# A minibinder at the strand edge of a DUF1893 protein

The starting design is a 65-residue minibinder that lays its third strand alongside a strand of the target, a DUF1893 domain-containing protein from a Candidatus Bathyarchaeota archaeon. All structures and binding outcomes here are computer predictions, not measurements.

Target sequence: MDDPQIAAYELKSRDVNLLIVKNGSVLYQSSDPGIAGFLRAIDECGPDLYSSTVADKIVGRAVAMLCLYCKIRYVYAVSMTEGAHKLLTEMNVPHISETYIQKLMNRQGTDLCPFERAIKGINDPEEAYKILKKFSTEIKMKASNPFQIEPSRLG

Starting binder sequence: MKLQVKDKNGKLWYEQDLKNIKMASQPLPNGTTVSAEYKDGKWTVKATKPDGTEAKDLIIILTEN

The two are predicted to dock like this:
């Protein structure tokens, strides 16, 4: 199996939210909610993420920006937003997704997911990373459990 | 359904099984990017050159399984 096949298979068989493959081996995995797992992968793996393959259950524009920031070579998604698909396509990052979703919404269904909203209008991946990192840190400081960032909801 | 992208001489540049997926994108060696999405009951496939314009030298084929 190539790295995209390994990443898709291992994401599902391990039932995790994020799985990163490089050179035929699992480099990182996480079941943290939201984008917290990806942000921790950046902190822990650093340059090892360059040219790796990402498999993620839910890829919105925020995850797509982190992929661009890390120069990910391939993205596999279970669910992907239209905005993430457009962004990755424009930036020439090969990808597939099993499911289409139009937007990632908050739990109430009344507005965008907070991370998606935080980077609305941001086109520079480095700027997006800084915003997402700061916002994730602020939310952890306010809460003792994973409900500080609600999972995406499909329409 | 299966997506195939060929050049004018019949050479296959990209093939993707679309069964169980709703989105795909693949850059090609010539700099063109093929993207596909399933929305509102149909597939839309685009081939976009690096300058943002439509690539007209590729043949896009959708075949039902």
């Amino acid at each position: 199996m190539d790295d995209p096949q390994i990443a898709a298979y291992e994401l599902k068989s391990r039932d995790v939210n994020l799985l990163i493959v490089k050179n035929g081996s699992v480099l990182y995995q996480s079941s943290d909610p939201g984008i917290a797992g990806f942000l921790r992968a950046i902190d822990e793996c650093g340059p090892d993420l360059y040219s790796s393959t990402v498999a993620d259950k839910i890829v919105g524009r925020a995850v797509a920006m982190l992929c661009l920031y890390c120069k990910i070579r391939y993205v596999y998604a279970v669910s992907m937003t239209e905005g993430a698909h457009k962004l990755l396509t424009e930036m020439n990052v090969p990808h597939i997704s099993e499911t289409y979703i139009q937007k990632l919404m908050n739990r109430q269904g009344t507005d965008l997911c907070p991370f998606e909203r935080a980077i609305k209008g941001i086109n520079d991946p480095e700027e997006a990373y800084k915003i997402l990192k700061k916002f994730s840190t602020e939310i952890k400081m306010k809460a003792s459990n994973p409900f500080q960032i609600e999972p995406s909801r499909l329409g | 359904m299966k997506l195939q992208v060929k050049d004018k001489n019949g050479k296959l540049w990209y093939e993707q099984d679309l069964k169980n997926i709703k989105m795909a994108s693949q850059p090609l060696p010539n700099g063109t990017t093929v993207s596909a999405e399933y929305k509102d009951g149909k597939w839309t496939v685009k081939a976009t050159k690096p300058d943002g314009t439509e690539a007209k030298d590729l043949i896009i084929i959708l075949t039902e399984n």

Binder Lys22, Met23 and Ser25 form backbone hydrogen bonds along target His95, Ser97 and Glu98. At one end of this pairing, binder Ile21 rests on target Ile96, Ser97 and Glu98; at the other, binder Pro27 meets target Asn92 and Pro94. The binder's fourth strand faces a target helix bearing Glu82, His85 and Thr89. Each candidate is made from the best design so far and compared with it.

## The paired strand and the loop before it

Gln16Phe with Met23Arg — predicted call: far worse. Binder Gln16, on the second strand, only grazes target Ile96, whereas Met23 nestles among target Met80, His85, Ser97 and Tyr100. The mutant cannot be placed reliably on the target. Burying a charge in that partly nonpolar site is a plausible cause, but the two mutations are not separated.

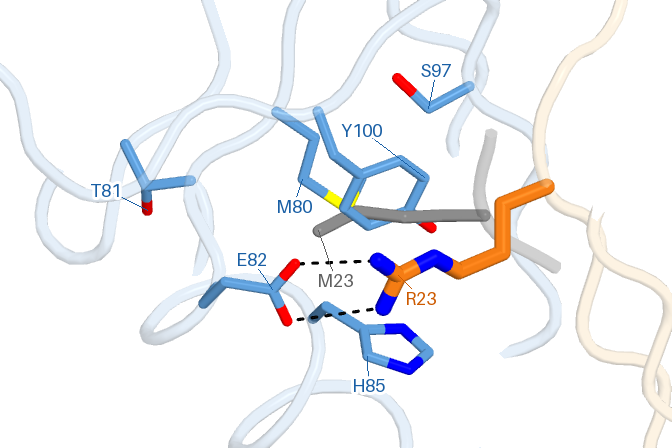
Met23Arg beside target Met80, Thr81, Glu82, His85, Ser97 and Tyr100, with the old side chain gray, the new one orange and target residues blue. Dashes in these pictures mark polar contacts in a single prediction; the text follows the consensus of the predictions, so the two can differ.

Model output for Ile21Val with Met23Phe: severely impaired binding to the target. No dependable complex emerges. Valine shortens the binder loop's reach toward target Ile96, and a rigid phenyl ring may not fit where flexible methionine does. Either could contribute, and the starting design stays.

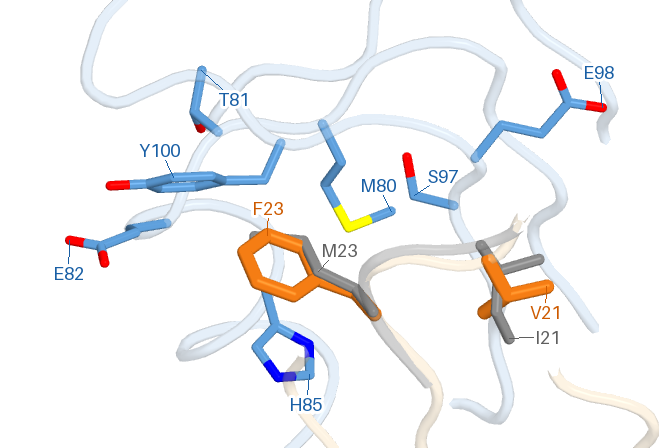
Met23Phe and Ile21Val beside target Met80, Thr81, Glu82, His85, Ser97, Glu98 and Tyr100.

The Asn20Gly variant is predicted to bind the target more avidly than the starting design. This binder loop position hardly meets target Glu98 before or after, and neighboring Ile21 loses its packing there, so the contacts do not explain the gain. Glycine may let the loop turn with less strain. The mutation is carried forward.

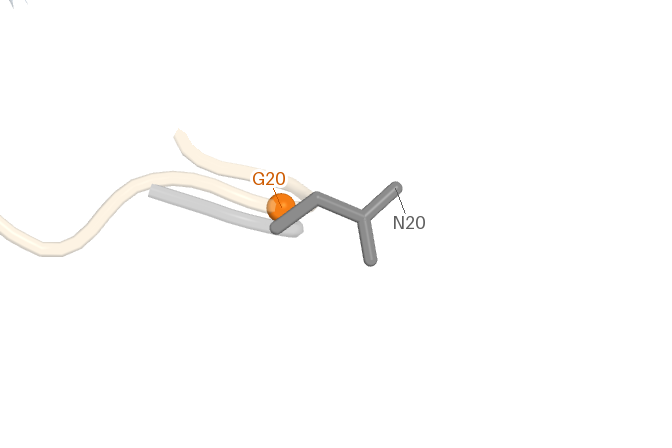
Asn20Gly, with no target residue near enough to draw.

## Along the target helix

Relative to the best design so far, Ser35Ile with Thr48Ile is predicted to strengthen the association. Binder Ser35 only skims target His85 and Thr89, while isoleucine packs against Thr89, whose methyl group suits a nonpolar neighbor. Position 48, on the binder's fifth strand, makes no lasting target contact in either form. Binder Glu37 trades packing on target His85 for a hydrogen bond and no longer sits near the like charge of target Glu82, while binder Thr33 loses its hydrogen bond to target Asn92. Both mutations are kept, and neither can be credited alone.

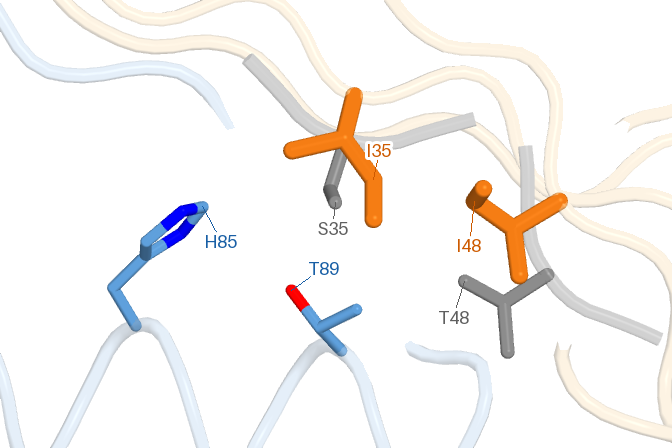
Ser35Ile and Thr48Ile, shown with target His85 and Thr89.

With Glu37Arg alone added, the binder is expected to fall far short of the best design so far. Glu37 hydrogen-bonds to target His85, and its replacement leaves no trustworthy placement. A positive charge might seem suited to nearby target Glu82, so charge alone does not explain the result.

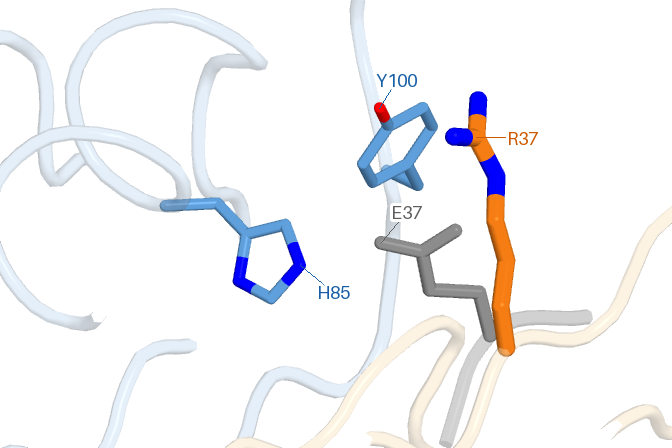
Glu37Arg overlaid on the earlier design's pose, with target His85 and Tyr100.

Glu37Leu — predicted call: no real difference. Leucine gives up the hydrogen bond and just brushes target His85 and Tyr100. Tyr100 loses binder Lys39 but gains packing from binder Lys22 and a hydrogen bond to the backbone of binder Tyr38. These changes may offset one another, and Glu37 stays.

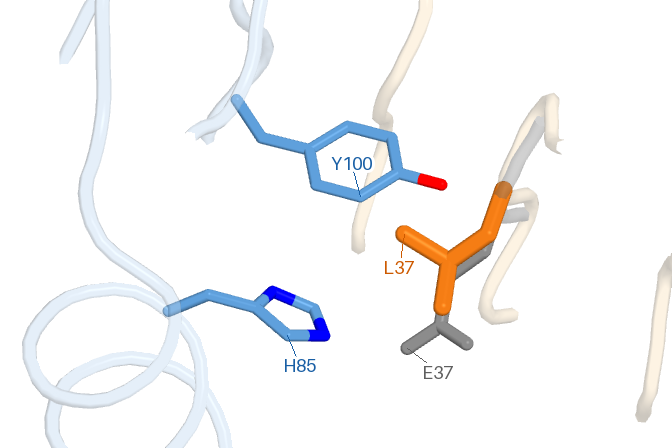
Glu37Leu beside target His85 and Tyr100.

## Where the binder strands meet the helix

Model output for Met23Leu: impaired binding to the target. Leucine keeps the backbone bond to target Ser97 and the packing against His85, Ser97 and Tyr100, but no longer reaches Met80. Binder Ile35 also eases off target Thr89. The shorter, branched side chain seems to fill the site less well in this setting, so Met23 stays.

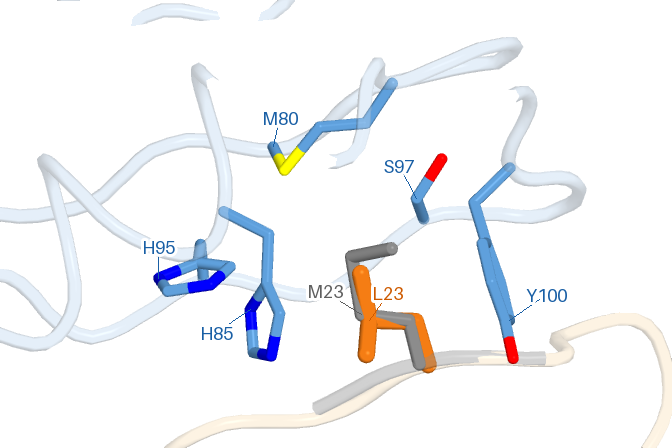
Met23Leu among target Met80, His85, His95, Ser97 and Tyr100.

The Ser25Leu variant is expected to bind far less avidly than the best design so far. Binder Ser25 hydrogen-bonds to target Thr89 while pairing with and lying against target His95, linking helix and strand. Leucine yields no credible bound arrangement, probably because it removes the hydroxyl and adds bulk in a tight space.

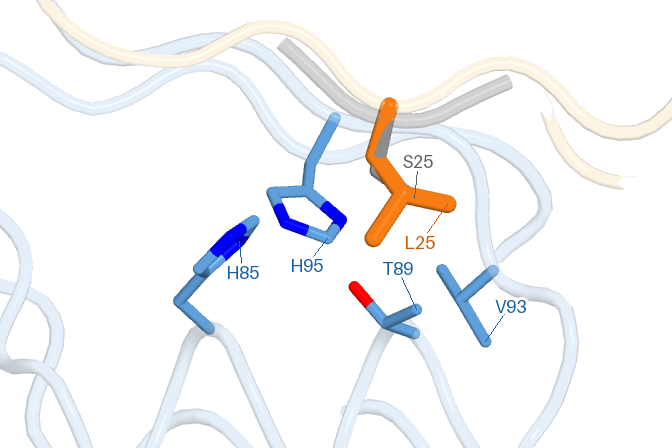
Ser25Leu overlaid on the earlier design's pose, with target His85, Thr89, Val93 and His95.

Relative to the best design so far, Glu37Met leaves the predicted association about the same. Methionine leans on target Tyr100 instead of hydrogen-bonding to His85. As with leucine here, Tyr100 exchanges binder Lys39 for Lys22 and the Tyr38 backbone. Nonpolar contact appears only to make up for what is lost, and the mutation is not kept.

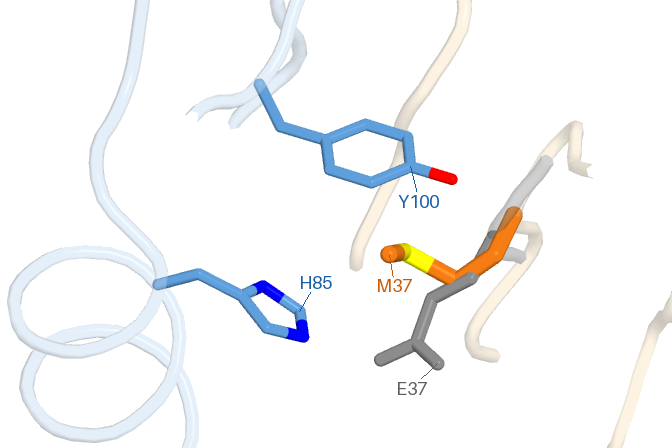
Glu37Met beside target His85 and Tyr100.

As long as Met23Leu and Glu37Arg are included together, the binder is expected to outbind the best design so far. Arg37 replaces the hydrogen bond to target His85 with a salt bridge to Glu82 and packing against Tyr100. Leu23 holds target His85, Tyr100 and the backbone bond to Ser97, but gives up packing against Met80 and Ser97. Tyr100 again exchanges binder Lys39 for Lys22 and the Tyr38 backbone, and binder Ile35 loosens from target Thr89.

Each mutation alone is predicted to be harmful in this same background, so the gain belongs to the pair. The positions sit on adjacent strands and both reach target Tyr100, so perhaps the shorter leucine leaves arginine room to settle. Both are carried forward.

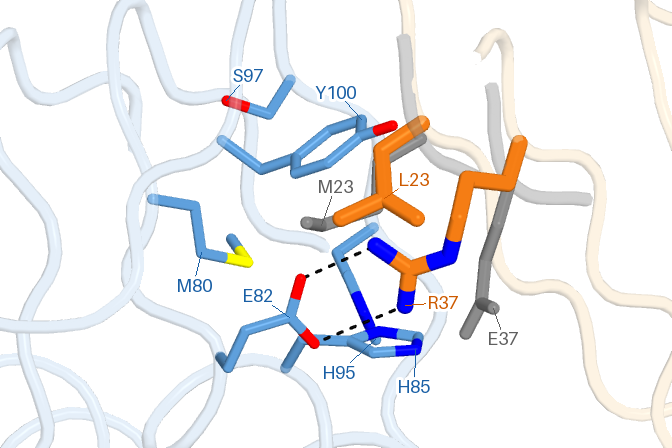
Met23Leu and Glu37Arg among target Met80, Glu82, His85, His95, Ser97 and Tyr100.

## Toward the target loop

Leu23Met with Gln26Phe — predicted call: worse. Methionine makes the same contacts as leucine, without regaining target Met80. Binder Gln26 lightly touches target Tyr74 and Pro94, whereas phenylalanine rests against Pro94, and binder Ile35 returns to target Thr89. The added packing does not explain the decline, which could stem from either mutation.

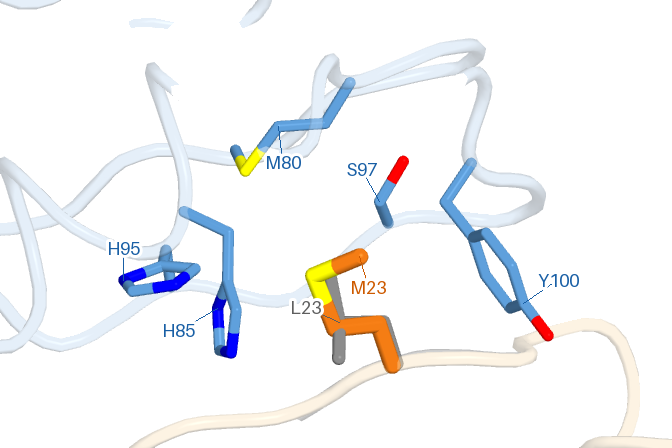
Leu23Met among target Met80, His85, His95, Ser97 and Tyr100.

Model output for Gln26Ile with Tyr38Leu: impaired binding to the target. Ile26 adds glancing contacts with target His95 and Ile96 to those with Tyr74 and Pro94, and binder Ala24 now packs against Ile96. Leu38 preserves the backbone hydrogen bond to target Tyr100. No lost contact accounts for the result, and neither mutation is kept.

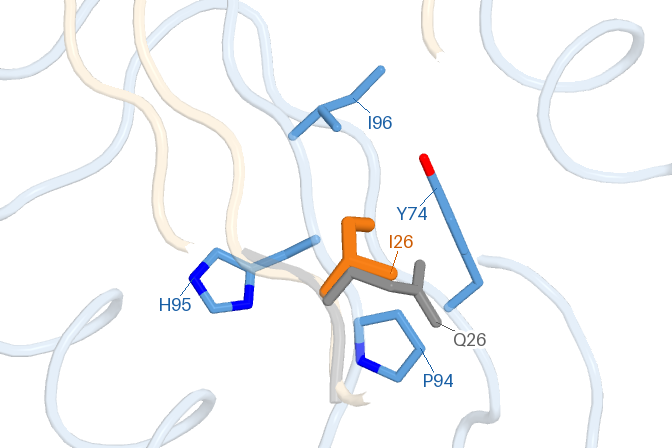
Gln26Ile beside target Tyr74, Pro94, His95 and Ile96.

The Pro27Ser variant is predicted to bind far less avidly than the best design so far. Binder Pro27 sets its ring against Asn92 and Pro94 in the target loop, and with serine the binder has no reliable placement. Serine offers less nonpolar surface and more backbone freedom, either of which could matter.

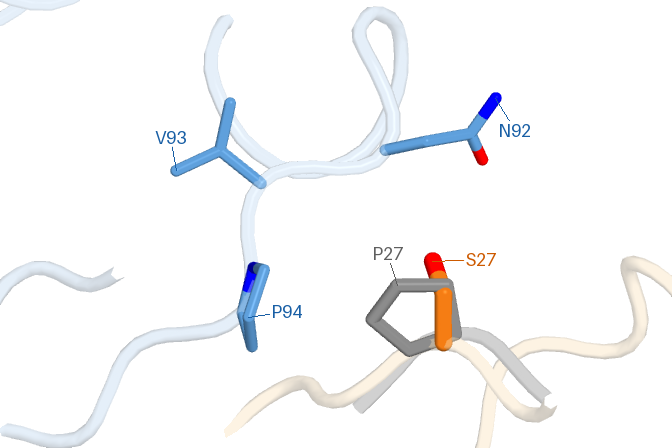
Pro27Ser overlaid on the earlier design's pose, with target Asn92, Val93 and Pro94.

Relative to the best design so far, Pro27Glu greatly weakens the computed association. The bound position is again uncertain. A flexible, charged side chain is presumably a poor substitute for a compact ring against this uncharged stretch of the target.

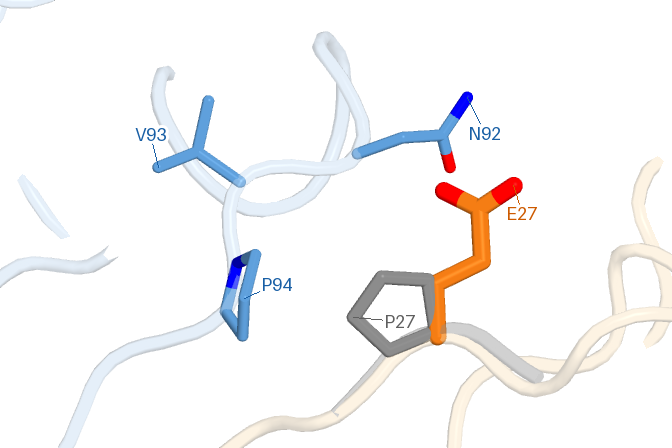
Pro27Glu overlaid on the earlier design's pose, with target Asn92, Val93 and Pro94.

With Pro27Asn included, the binder is expected to underperform the best design so far by a wide margin. Asparagine could in principle hydrogen-bond to target Asn92, yet no convincing complex appears. The shared result of these polar replacements suggests that proline's shape or rigidity is what counts.

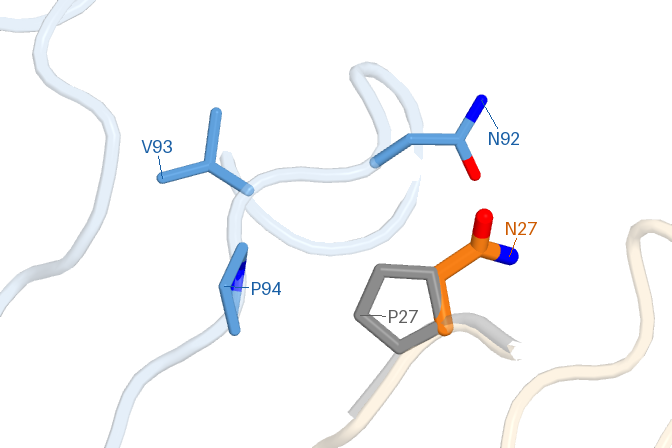
Pro27Asn overlaid on the earlier design's pose, with target Asn92, Val93 and Pro94.

Pro27Ile with Arg37Ser — predicted call: far worse. The binder finds no well-defined position. Isoleucine is nonpolar but lacks proline's backbone constraint, and serine cannot form arginine's salt bridge to target Glu82. Because both change at once, this does not settle whether a nonpolar residue could replace Pro27.

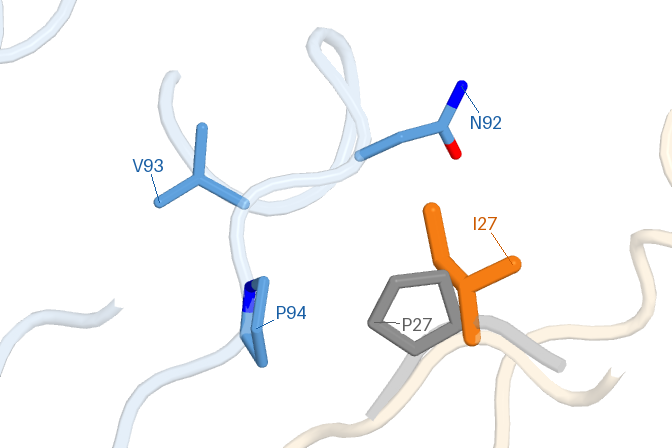
Pro27Ile overlaid on the earlier design's pose, with target Asn92, Val93 and Pro94.

## Around target Ile96

Model output for Ala24Tyr with Ile35Leu: severely impaired binding to the target. Binder Ala24 only grazes target His95 and Ile96, while tyrosine packs against Ile96. Leu35 likewise sits more firmly on target Thr89 than Ile35 does. The contacts do not explain so large a loss, though strain within the binder's sheet is one possibility.

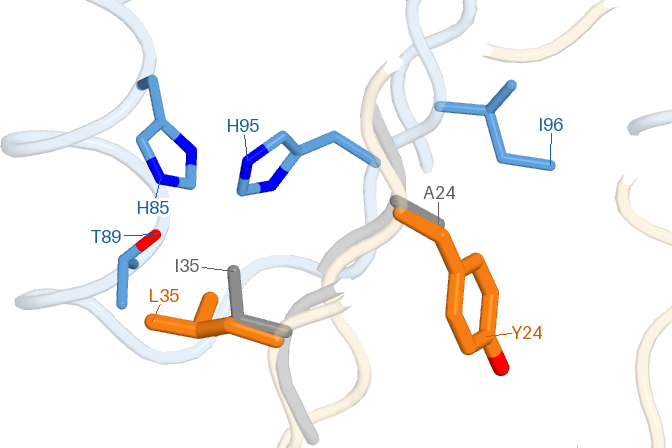
Ala24Tyr and Ile35Leu with target His85, Thr89, His95 and Ile96.

The variant with Ile21Val and Lys22Arg is predicted to bind less avidly than the best design so far. Val21 still lies against target Ile96, Ser97 and Glu98. Arg22 keeps lysine's backbone bonds and its packing along target Glu98, Thr99 and Tyr100. Binder Gln16 and Leu23 gain packing against target Ile96 and Ser97, respectively, and binder Arg37 gains a hydrogen bond to target His85. The contacts leave the decline unexplained, and both mutations are dropped.

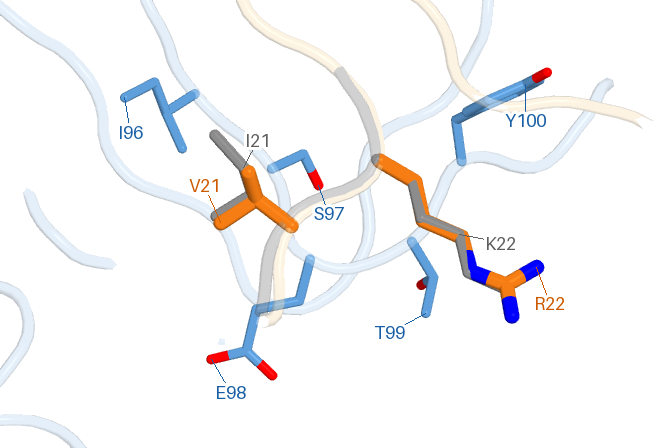
Lys22Arg and Ile21Val along target Ile96, Ser97, Glu98, Thr99 and Tyr100.

## The whole interface

The best design overall carries Asn20Gly, Met23Leu, Ser35Ile, Glu37Arg and Thr48Ile. Its interface is modelled with confidence, and it is predicted to bind far better than the starting design.

Final binder sequence: MKLQVKDKNGKLWYEQDLKGIKLASQPLPNGTTVIARYKDGKWTVKAIKPDGTEAKDLIIILTEN

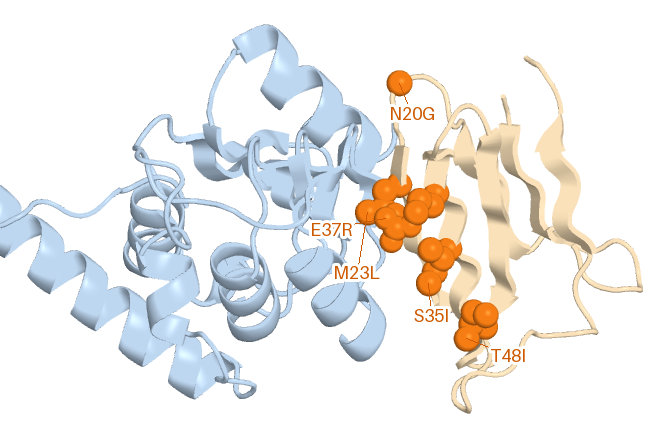
The final complex, with the target pale blue, the binder pale orange and side chains that differ from the start as orange spheres.

The predictions favor a binder strand whose residues 22, 23 and 25 pair with the target backbone at His95, Ser97 and Glu98. Along it, they favor a small hydrogen-bonding serine at 25 for target Thr89, proline at 27 against target Asn92 and Pro94, and Ile21 with Lys22 at the opposite end. Leucine at 23 and arginine at 37 are favored as a pair, covering target His85 and Tyr100 and bridging to Glu82, while the backbone of binder residue 38 hydrogen-bonds to Tyr100. Glycine at binder position 20 is also predicted to help, as are isoleucines at 35 and 48 introduced together.

The predictions disfavor bulky leucine at 25, polar replacements for Pro27, and either half of the Leu23–Arg37 pair introduced alone. Candidates with a new aromatic residue at binder position 16, 23, 24 or 26 also fare worse, though each carries a second mutation. Extra contact is by itself a poor guide on this surface, since several candidates gain packing and still lose predicted affinity.